# Designing a minibinder for a cytochrome b5 heme-binding domain

This site asks a binder to cover greasy and polar surface at once. Aromatic rings sit beside charged side chains and exposed backbone, so the binder must shield the rings from water while finding partners for the polar groups it buries. The target is a cytochrome b5 heme-binding domain-containing protein from the leotiomyceta fungi, and the binder is a helical protein of 75 residues.

Target sequence: MDYVEQRMAEQAARYTPRTLLPFDGRDGRQVYLAVRGRVFDVSSGRNFYGPGGPYENFAGRDASRGLACGSFDEDMLTKDLDGPLDTLADLGPDELEALQGWEERFSEKYDVVGRLVAVADFDAAAADSKSE

Starting binder: SFLDDMLATLLKKIEAIRDKDPKKYEKAMAKLGTLKRMVNFYQQGGFDDNVPVSPEELMQAMMKQAQSILEDVNQ

A model of the two together, with the target as the first chain:
């Protein structure tokens, strides 16, 4: 599969905050999390990211803000799973540099299995496809 | 151990606000739950190539979490 075909397949696998949520490592499920719009399969690190692990709060979630700020507060997680994605527009240079470092670590260790999109963008794309 | 003593101290401080500020109590207890998972993982030494942080980085995260709890209960 060439690079273009691989990129198209990755774009076709889309998650919203709500459809990402079940990938939390419970009941034998994979552990997924999103960093800056990319959904990573972190199941090989289940002891850390899955149930009972230190980063359990990020399982099935957009981890971008928490990783950027070094915080595991529930306030770092998307509150409205059907609303817009966290823009991170308020983050300063130090937080963005930290987030970039995390994204690089994740890209080196874990497979990307899709993209995180807002429900509005997911529904709009689906409606366009059906109209065609 | 210091980490066990830290958890016990934080729990006492959180319990002291339970009746006074139940909403802040619930938030601080959730943060303590996360901190306990961090301490447990650190003490069991499960660090391998699939763990994205060093022991030193996890210790720093634990201290930051503990400070966040103290800020909540001391307001």
């Amino acid at each position: 599969m060439d690079y273009v075909e691989q990129r198209m397949a990755e774009q076709a696998a889309r998650y919203t905050p709500r459809t990402l949520l079940p990938f939390d490592g419970r009941d034998g499920r994979q552990v997924y999390l999103a960093v800056r719009g990319r959904v990573f399969d972190v199941s090989s690190g289940r002891n850390f990211y899955g149930p009972g692990g230190p980063y359990e709060n990020f399982a099935g979630r957009d981890a971008s803000r928490g990783l950027a700020c070094g915080s595991f507060d529930e306030d770092m997680l998307t509150k409205d799973l059907d609303g817009p994605l966290d823009t991170l527009a308020d983050l300063g240079p130090d937080e963005l540099e930290a987030l970039q470092g995390w994204e690089e670590r994740f890209s080196e260790k874990y497979d990307v299995v899709g993209r995180l999109v807002a429900v509005a963008d997911f529904d709009a794309a689906a409606a366009d496809s059906k109209s065609e | 151990s210091f980490l066990d003593d830290m958890l016990a101290t934080l729990l006492k401080k959180i319990e002291a606000i339970r009746d006074k500020d139940p909403k802040k109590y619930e938030k601080a207890m959730a943060k303590l739950g996360t901190l306990k998972r961090m301490v447990n993982f650190y003490q069991q030494g499960g660090f391998d190539d699939n763990v994205p942080v060093s022991p030193e980085e996890l210790m720093q995260a634990m201290m930051k979490q503990a400070q966040s709890i103290l800020e909540d209960v001391n307001q």

All structures and binding outcomes here are computed, and none has been tested by experiment. Every mutation is in the binder, and each variant is built on the best design so far and compared with it.

## V53S

The binder's loop residue Val53 rests against the target's Phe48 and Trp102. Is predicted binding lower or higher after V53S?

Lower, so Val53 stays. Serine keeps Phe48 but loses Trp102, and the binder's neighbouring Pro52 shifts its contacts. A small polar side chain probably covers these rings less well than branched, nonpolar valine.

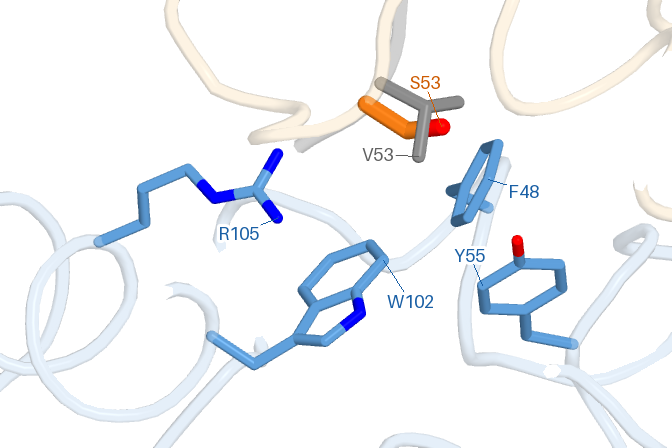
V53S near the target's Phe48 and Trp102, with the old side chain in gray, the new one in orange and target residues in blue. Throughout, dashed lines are the polar contacts of just the one model drawn; the text follows the consensus of the predictions, so the two can differ.

## T34I/F41L

In the binder's second helix, Thr34 hydrogen-bonds to the target's Asn57 and touches Phe72, while Phe41 lies against the target's Asn47, Phe48 and Pro54. Does T34I/F41L leave the modelled affinity intact?

No, predicted affinity drops sharply, and the pair is discarded. The variant cannot be placed reliably on the target. Isoleucine lacks threonine's hydroxyl and leucine lacks a flat ring, so either mutation could be responsible.

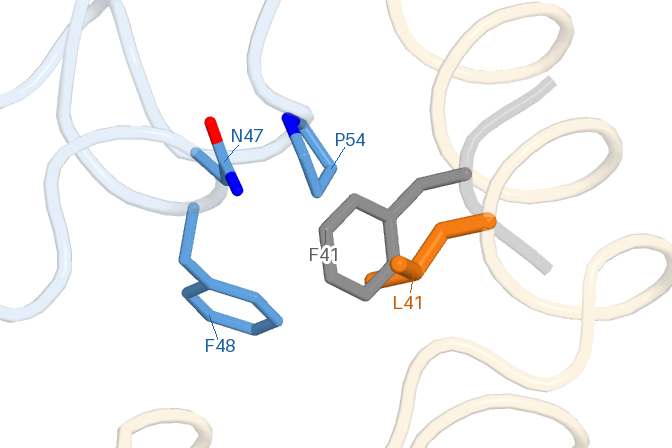
F41L with the target's Asn47, Phe48 and Pro54.

## K31R

Lys31, in the binder's second helix, leans on the target's Asp73 and forms a salt bridge with it. If we swap in K31R, is the binder expected to hold on any differently?

Yes, it is predicted to hold on better, and Arg31 is carried forward. The salt bridge remains, although the packing contact goes. Arginine's broad guanidinium group may pair with the carboxylate more favorably than lysine's amine does.

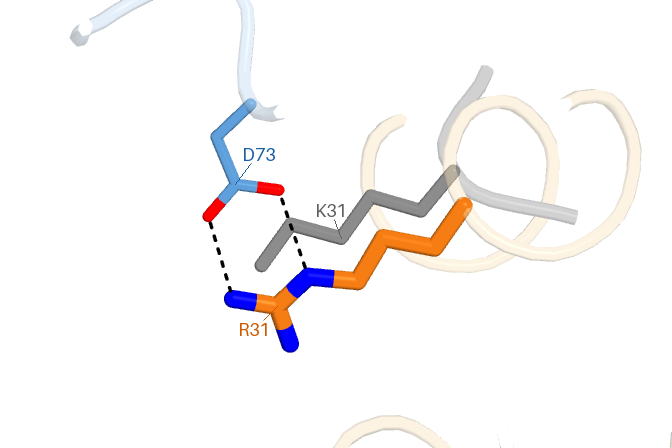
K31R beside the target's Asp73.

## P52L

The binder's loop residue Pro52 touches the target's Phe48, Tyr49 and Trp102, and its backbone hydrogen-bonds to Arg105. Would the binder be predicted to bind better or worse after P52L?

Neither, it should be similar, and the mutation is not adopted. Leucine keeps the backbone bond but packs against the target's Arg105, Phe106, Lys109 and Tyr110 instead. Trading one patch for another seems to come out even.

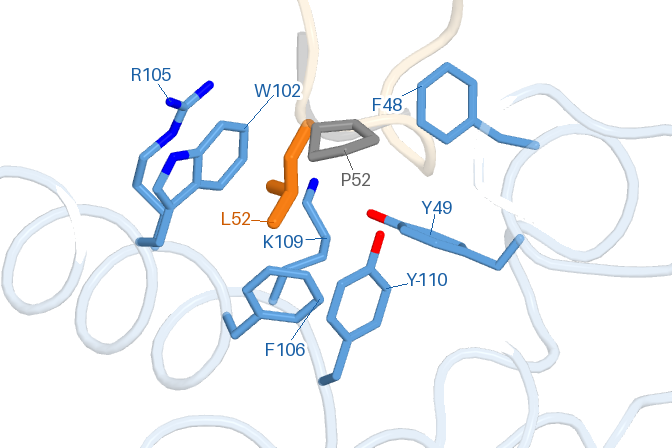
P52L among the target's Phe48, Trp102, Arg105, Phe106, Lys109 and Tyr110.

## F41L/V53A

The binder's Phe41 covers the target's Asn47, Phe48 and Pro54, and Val53 meets the target's Phe48 and Trp102. Should F41L/V53A count as a predicted gain of binding?

No, it is predicted to lose a great deal, and it is set aside. No dependable bound arrangement emerges. Both mutations remove carbon around the target's Phe48, which may undermine that patch, but their effects cannot be separated.

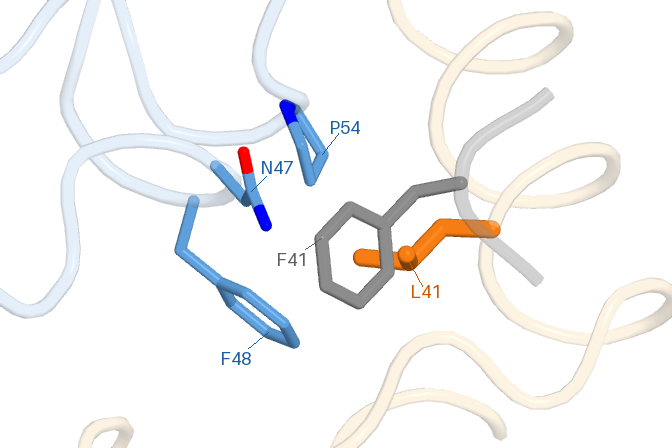
F41L next to the target's Asn47, Phe48 and Pro54.

## F41Y

F41Y adds a hydroxyl to the binder ring that lies on the target's Asn47, Phe48 and Pro54. Is computed binding lower or higher afterward?

Higher, and Tyr41 joins Arg31 in the best design so far. The ring keeps the same partners, while the binder's Pro52 moves from the target's Phe48 and Tyr49 toward Arg105 and Tyr110. No hydrogen bond appears for the hydroxyl, so the contacts do not clearly explain the gain.

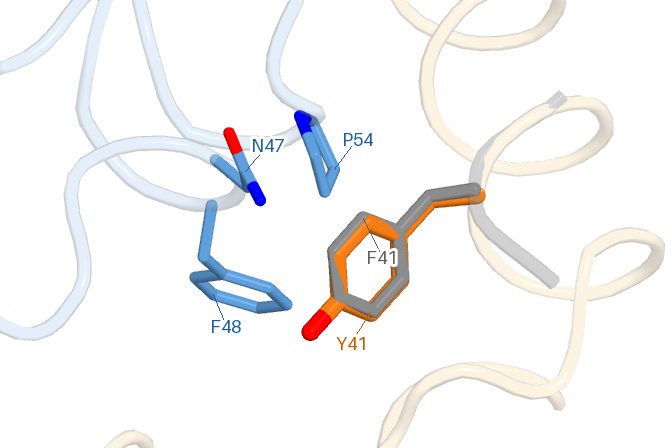
F41Y with the target's Asn47, Phe48 and Pro54.

## R37K

Arg37, in the binder's second helix, lies along the target's Gly52, Gly53 and Glu56. It forms a salt bridge with Glu56 and hydrogen-bonds to Asn57 and the Gly53 backbone. Does R37K leave predicted affinity intact?

No, the modelled affinity drops, and Arg37 stays. Lysine preserves the packing and salt bridge but loses the hydrogen bonds. Charge alone seems insufficient where arginine can donate bonds in several directions.

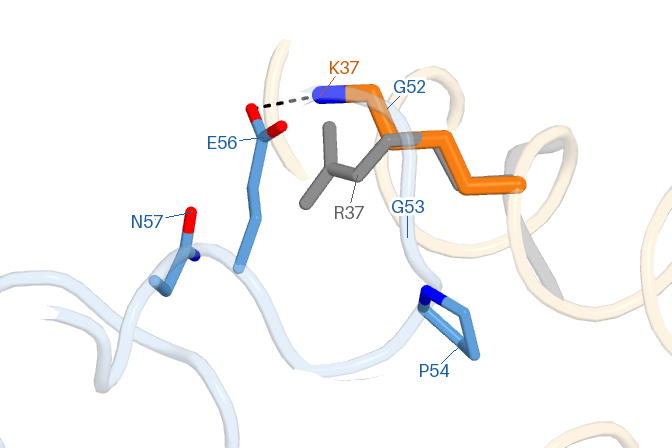
R37K near the target's Gly52, Gly53, Glu56 and Asn57.

## Y41W/K64R

The binder's Tyr41 sits on the target's Asn47, Phe48 and Pro54. Lys64, in its third helix, hydrogen-bonds to the backbone of the target's Cys69. With Y41W/K64R swapped in, does the modelled hold change?

Yes, the binder is predicted to lose much of its hold, and neither mutation is kept. Tryptophan touches the same residues, and arginine bonds to the target's Gly70 backbone instead. The larger side chains may fit awkwardly, but the contacts identify no culprit.

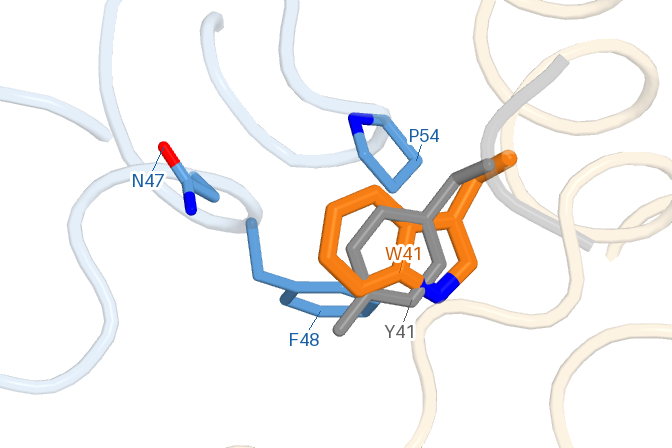
Y41W against the target's Asn47, Phe48 and Pro54.

## D49S/V51M

In the binder's loop, Asp49 hydrogen-bonds through its backbone to the target's Lys109, and Val51 touches the target's Phe48. Would the binder be expected to bind better or worse after D49S/V51M?

Worse, according to the prediction, so both original residues stay. Methionine keeps Phe48 and reaches the target's Gly45, but serine only grazes Lys109. Losing the bond and a negative charge near that lysine may outweigh the added packing, though neither mutation is tested alone.

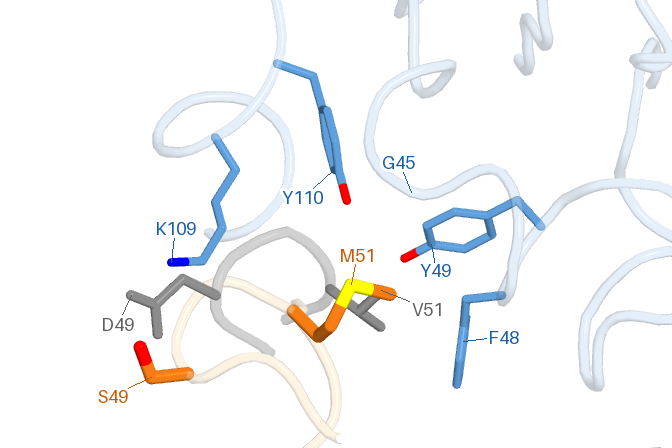
D49S/V51M with the target's Gly45, Phe48 and Lys109.

## Y41A

Y41A replaces the binder's ring over the target's Asn47, Phe48 and Pro54 with a methyl group. Should it be considered a predicted gain-of-binding variant?

No, computed binding falls steeply, and Tyr41 remains. Alanine reaches only Pro54. Because this mutation comes alone, it is good evidence that covering Asn47 and Phe48 from this position matters.

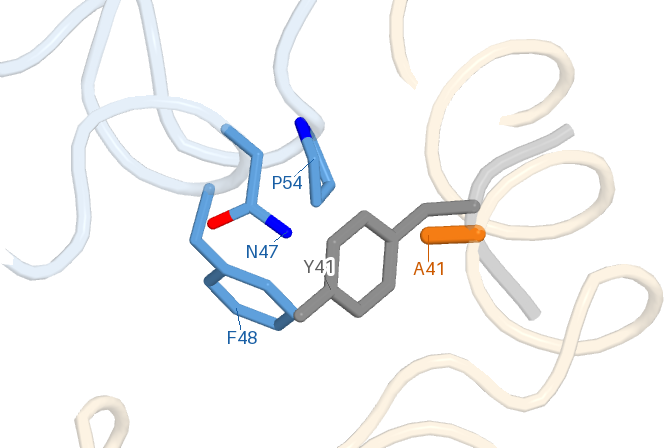
Y41A beside the target's Asn47, Phe48 and Pro54.

## L58A/K64R

In the binder's third helix, Leu58 just brushes the target's Pro54, and Lys64 bonds to the target's Cys69 backbone. Is predicted binding lower or higher after L58A/K64R?

Much lower, and the variant is dropped. Alanine makes no lasting contact, and arginine again switches to the target's Gly70. Appearing in another large loss makes K64R suspect, but trimming Leu58 could also loosen the binder's own packing.

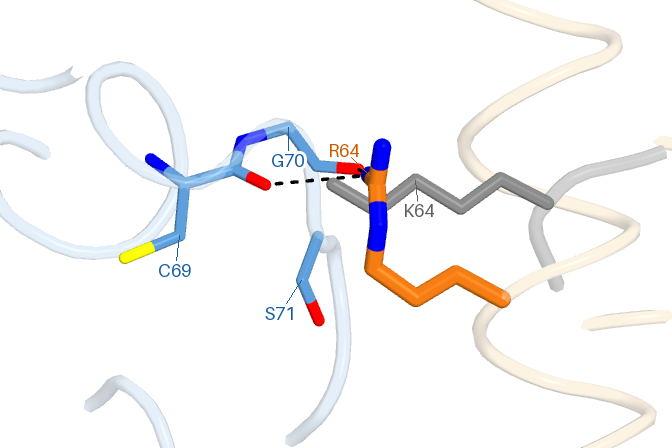
K64R near the target's Cys69, Gly70 and Ser71.

## R37F

The binder's Arg37 runs along the target's Gly52 and Gly53, with polar links to Gly53, Glu56 and Asn57. Does R37F leave the computed affinity intact?

No, predicted affinity drops, so arginine is retained. Phenylalanine still lies against Gly52, Gly53 and Glu56 but makes neither the salt bridge nor the hydrogen bonds. As with lysine, covering this surface seems insufficient without arginine's bonding pattern.

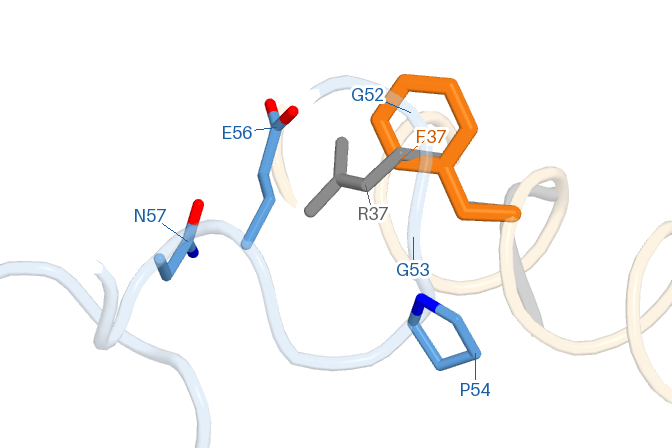
R37F with the target's Gly52, Gly53, Glu56 and Asn57.

## F2Y/P52L

Phe2, in the binder's first helix, has no regular contact with the target. The binder's Pro52 now touches the target's Arg105, Phe106 and Tyr110, with a backbone bond to Arg105. If we swap in F2Y/P52L, is the predicted hold any different?

Yes, the modelled binder holds on better, and both mutations are carried forward. Leucine keeps those contacts and adds the target's Lys109, the binder's Val53 gains the target's Tyr55, and Tyr2 stays off the interface. The extra packing may help, but P52L was neutral before Tyr41 arrived, and Tyr2 could act indirectly, so the credit remains open.

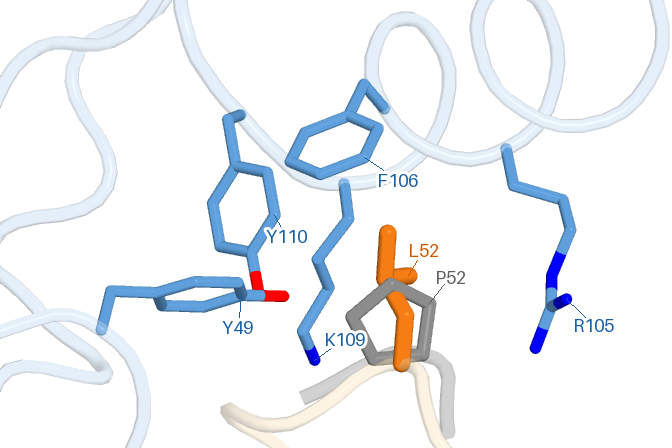
P52L among the target's Arg105, Phe106, Lys109 and Tyr110.

## A61Q/Q67E

Ala61 and Gln67, in the binder's third helix, make no persistent contact with the target. Would predicted binding be better or worse after A61Q/Q67E?

Better, and the pair enters the best design so far. Gln61 both packs against and hydrogen-bonds to the target's Tyr55, while Glu67 remains out of contact. A longer side chain with an amide tip suits a tyrosine partner and plausibly explains the gain, although no variant isolates it.

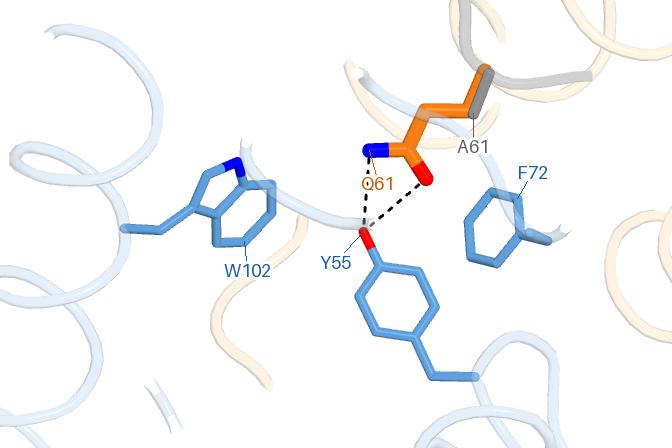
A61Q near the target's Tyr55, Phe72 and Trp102.

## R37H/L58D

The binder's Arg37 bonds to the target's Gly53, Glu56 and Asn57, and Leu58 now rests on the target's Phe48 and Pro54. Is R37H/L58D predicted to gain binding?

No, it is predicted to lose heavily, and it is rejected. Its position on the target is too uncertain to read contacts. Histidine is shorter than arginine and mostly uncharged, while aspartate would put a charge against a nonpolar patch. Either could be costly.

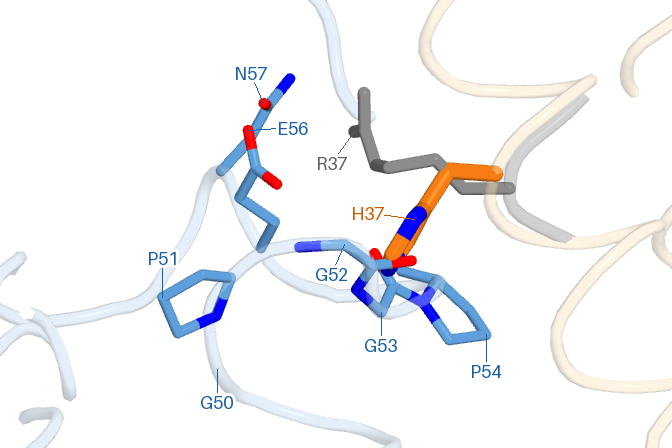
R37H laid onto the earlier design's pose, near the target's Gly53, Glu56 and Asn57.

## N50V/L52W

The binder's loop residue Asn50 touches the target's Ser44 and bonds through its backbone to Tyr110. Leu52 packs against the target's Arg105, Phe106, Lys109 and Tyr110. Is modelled binding lower or higher after N50V/L52W?

Far lower, so neither mutation stays. Valine preserves asparagine's contacts. Tryptophan adds a hydrogen bond to the Arg105 backbone but loses Phe106 and Tyr110, and the binder's Val53 loses the target's Tyr55. The indole may be too bulky, or branched valine may strain the loop.

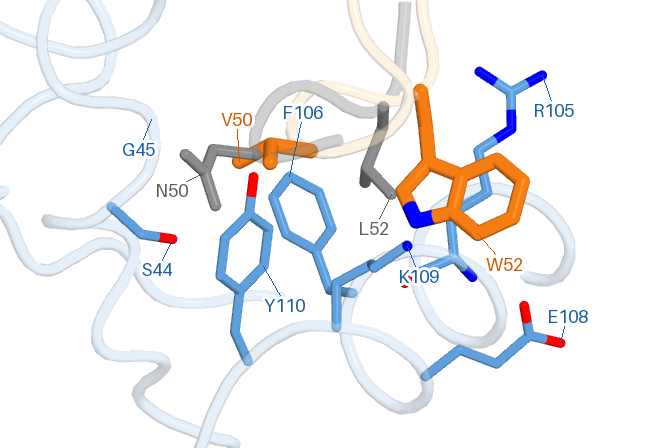
N50V/L52W with the target's Ser44, Arg105, Phe106, Lys109 and Tyr110.

## L52F

The binder's Leu52 lies against the target's Arg105, Phe106, Lys109 and Tyr110, with a backbone bond to Arg105. Does L52F leave predicted affinity intact?

Yes, the computed affinity is about the same, and Leu52 stays. Phenylalanine keeps these contacts and adds the target's Trp102. However, the binder's Val53 loses the target's Tyr55 and Lys64 loses its bond to the target's Cys69, which may cancel the benefit.

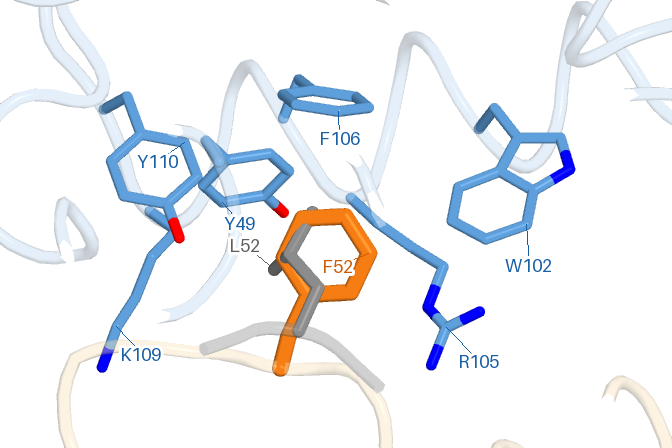
L52F among the target's Trp102, Arg105, Phe106, Lys109 and Tyr110.

## The resulting design and what the target wants

The best design overall carries F2Y/K31R/F41Y/P52L/A61Q/Q67E. It is predicted to bind far better than the starting binder, with a confidently modelled interface.

Final binder: SYLDDMLATLLKKIEAIRDKDPKKYEKAMARLGTLKRMVNYYQQGGFDDNVLVSPEELMQQMMKQAESILEDVNQ

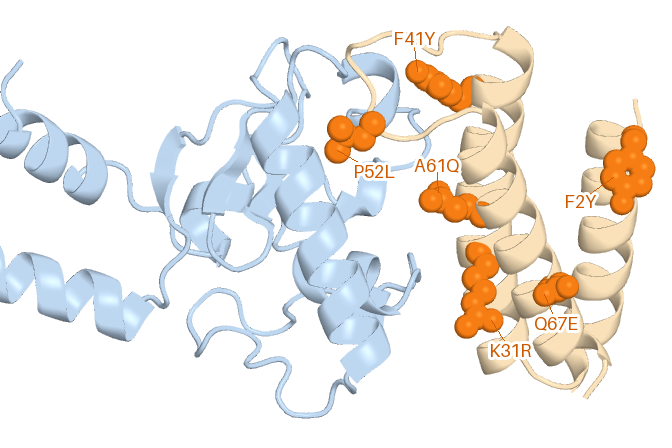
The whole final complex, with the target in pale blue, the binder in pale orange and side chains that differ from the start as orange spheres.

The predictions favor nonpolar cover around the target's Phe48 and Pro54. Binder position 41 does best with tyrosine, supported by Met38, Val51, Val53 and Leu58. Position 52 accepts leucine or phenylalanine against the target's Phe106, Tyr110 and the long side chains of Arg105 and Lys109.

Around this patch, the predictions favor arginine at binder position 37 for the target's Gly53, Glu56 and Asn57, and arginine at 31 for the target's Asp73. Gln61, adopted together with Glu67, supplies a partner for the target's Tyr55. The binder's Glu57 pairs with the target's Arg105, Lys64 bonds to the backbone of the target's Cys69 and Gly70, and the loop backbone at 49, 50 and 52 adds further hydrogen bonds.

The clearest predicted losses to avoid come from stripping the ring at 41, putting serine at 53 or replacing Arg37. Leucine or tryptophan at 41, tryptophan at 52, alanine or aspartate at 58 and arginine at 64 also deserve caution, although each is seen only alongside another mutation.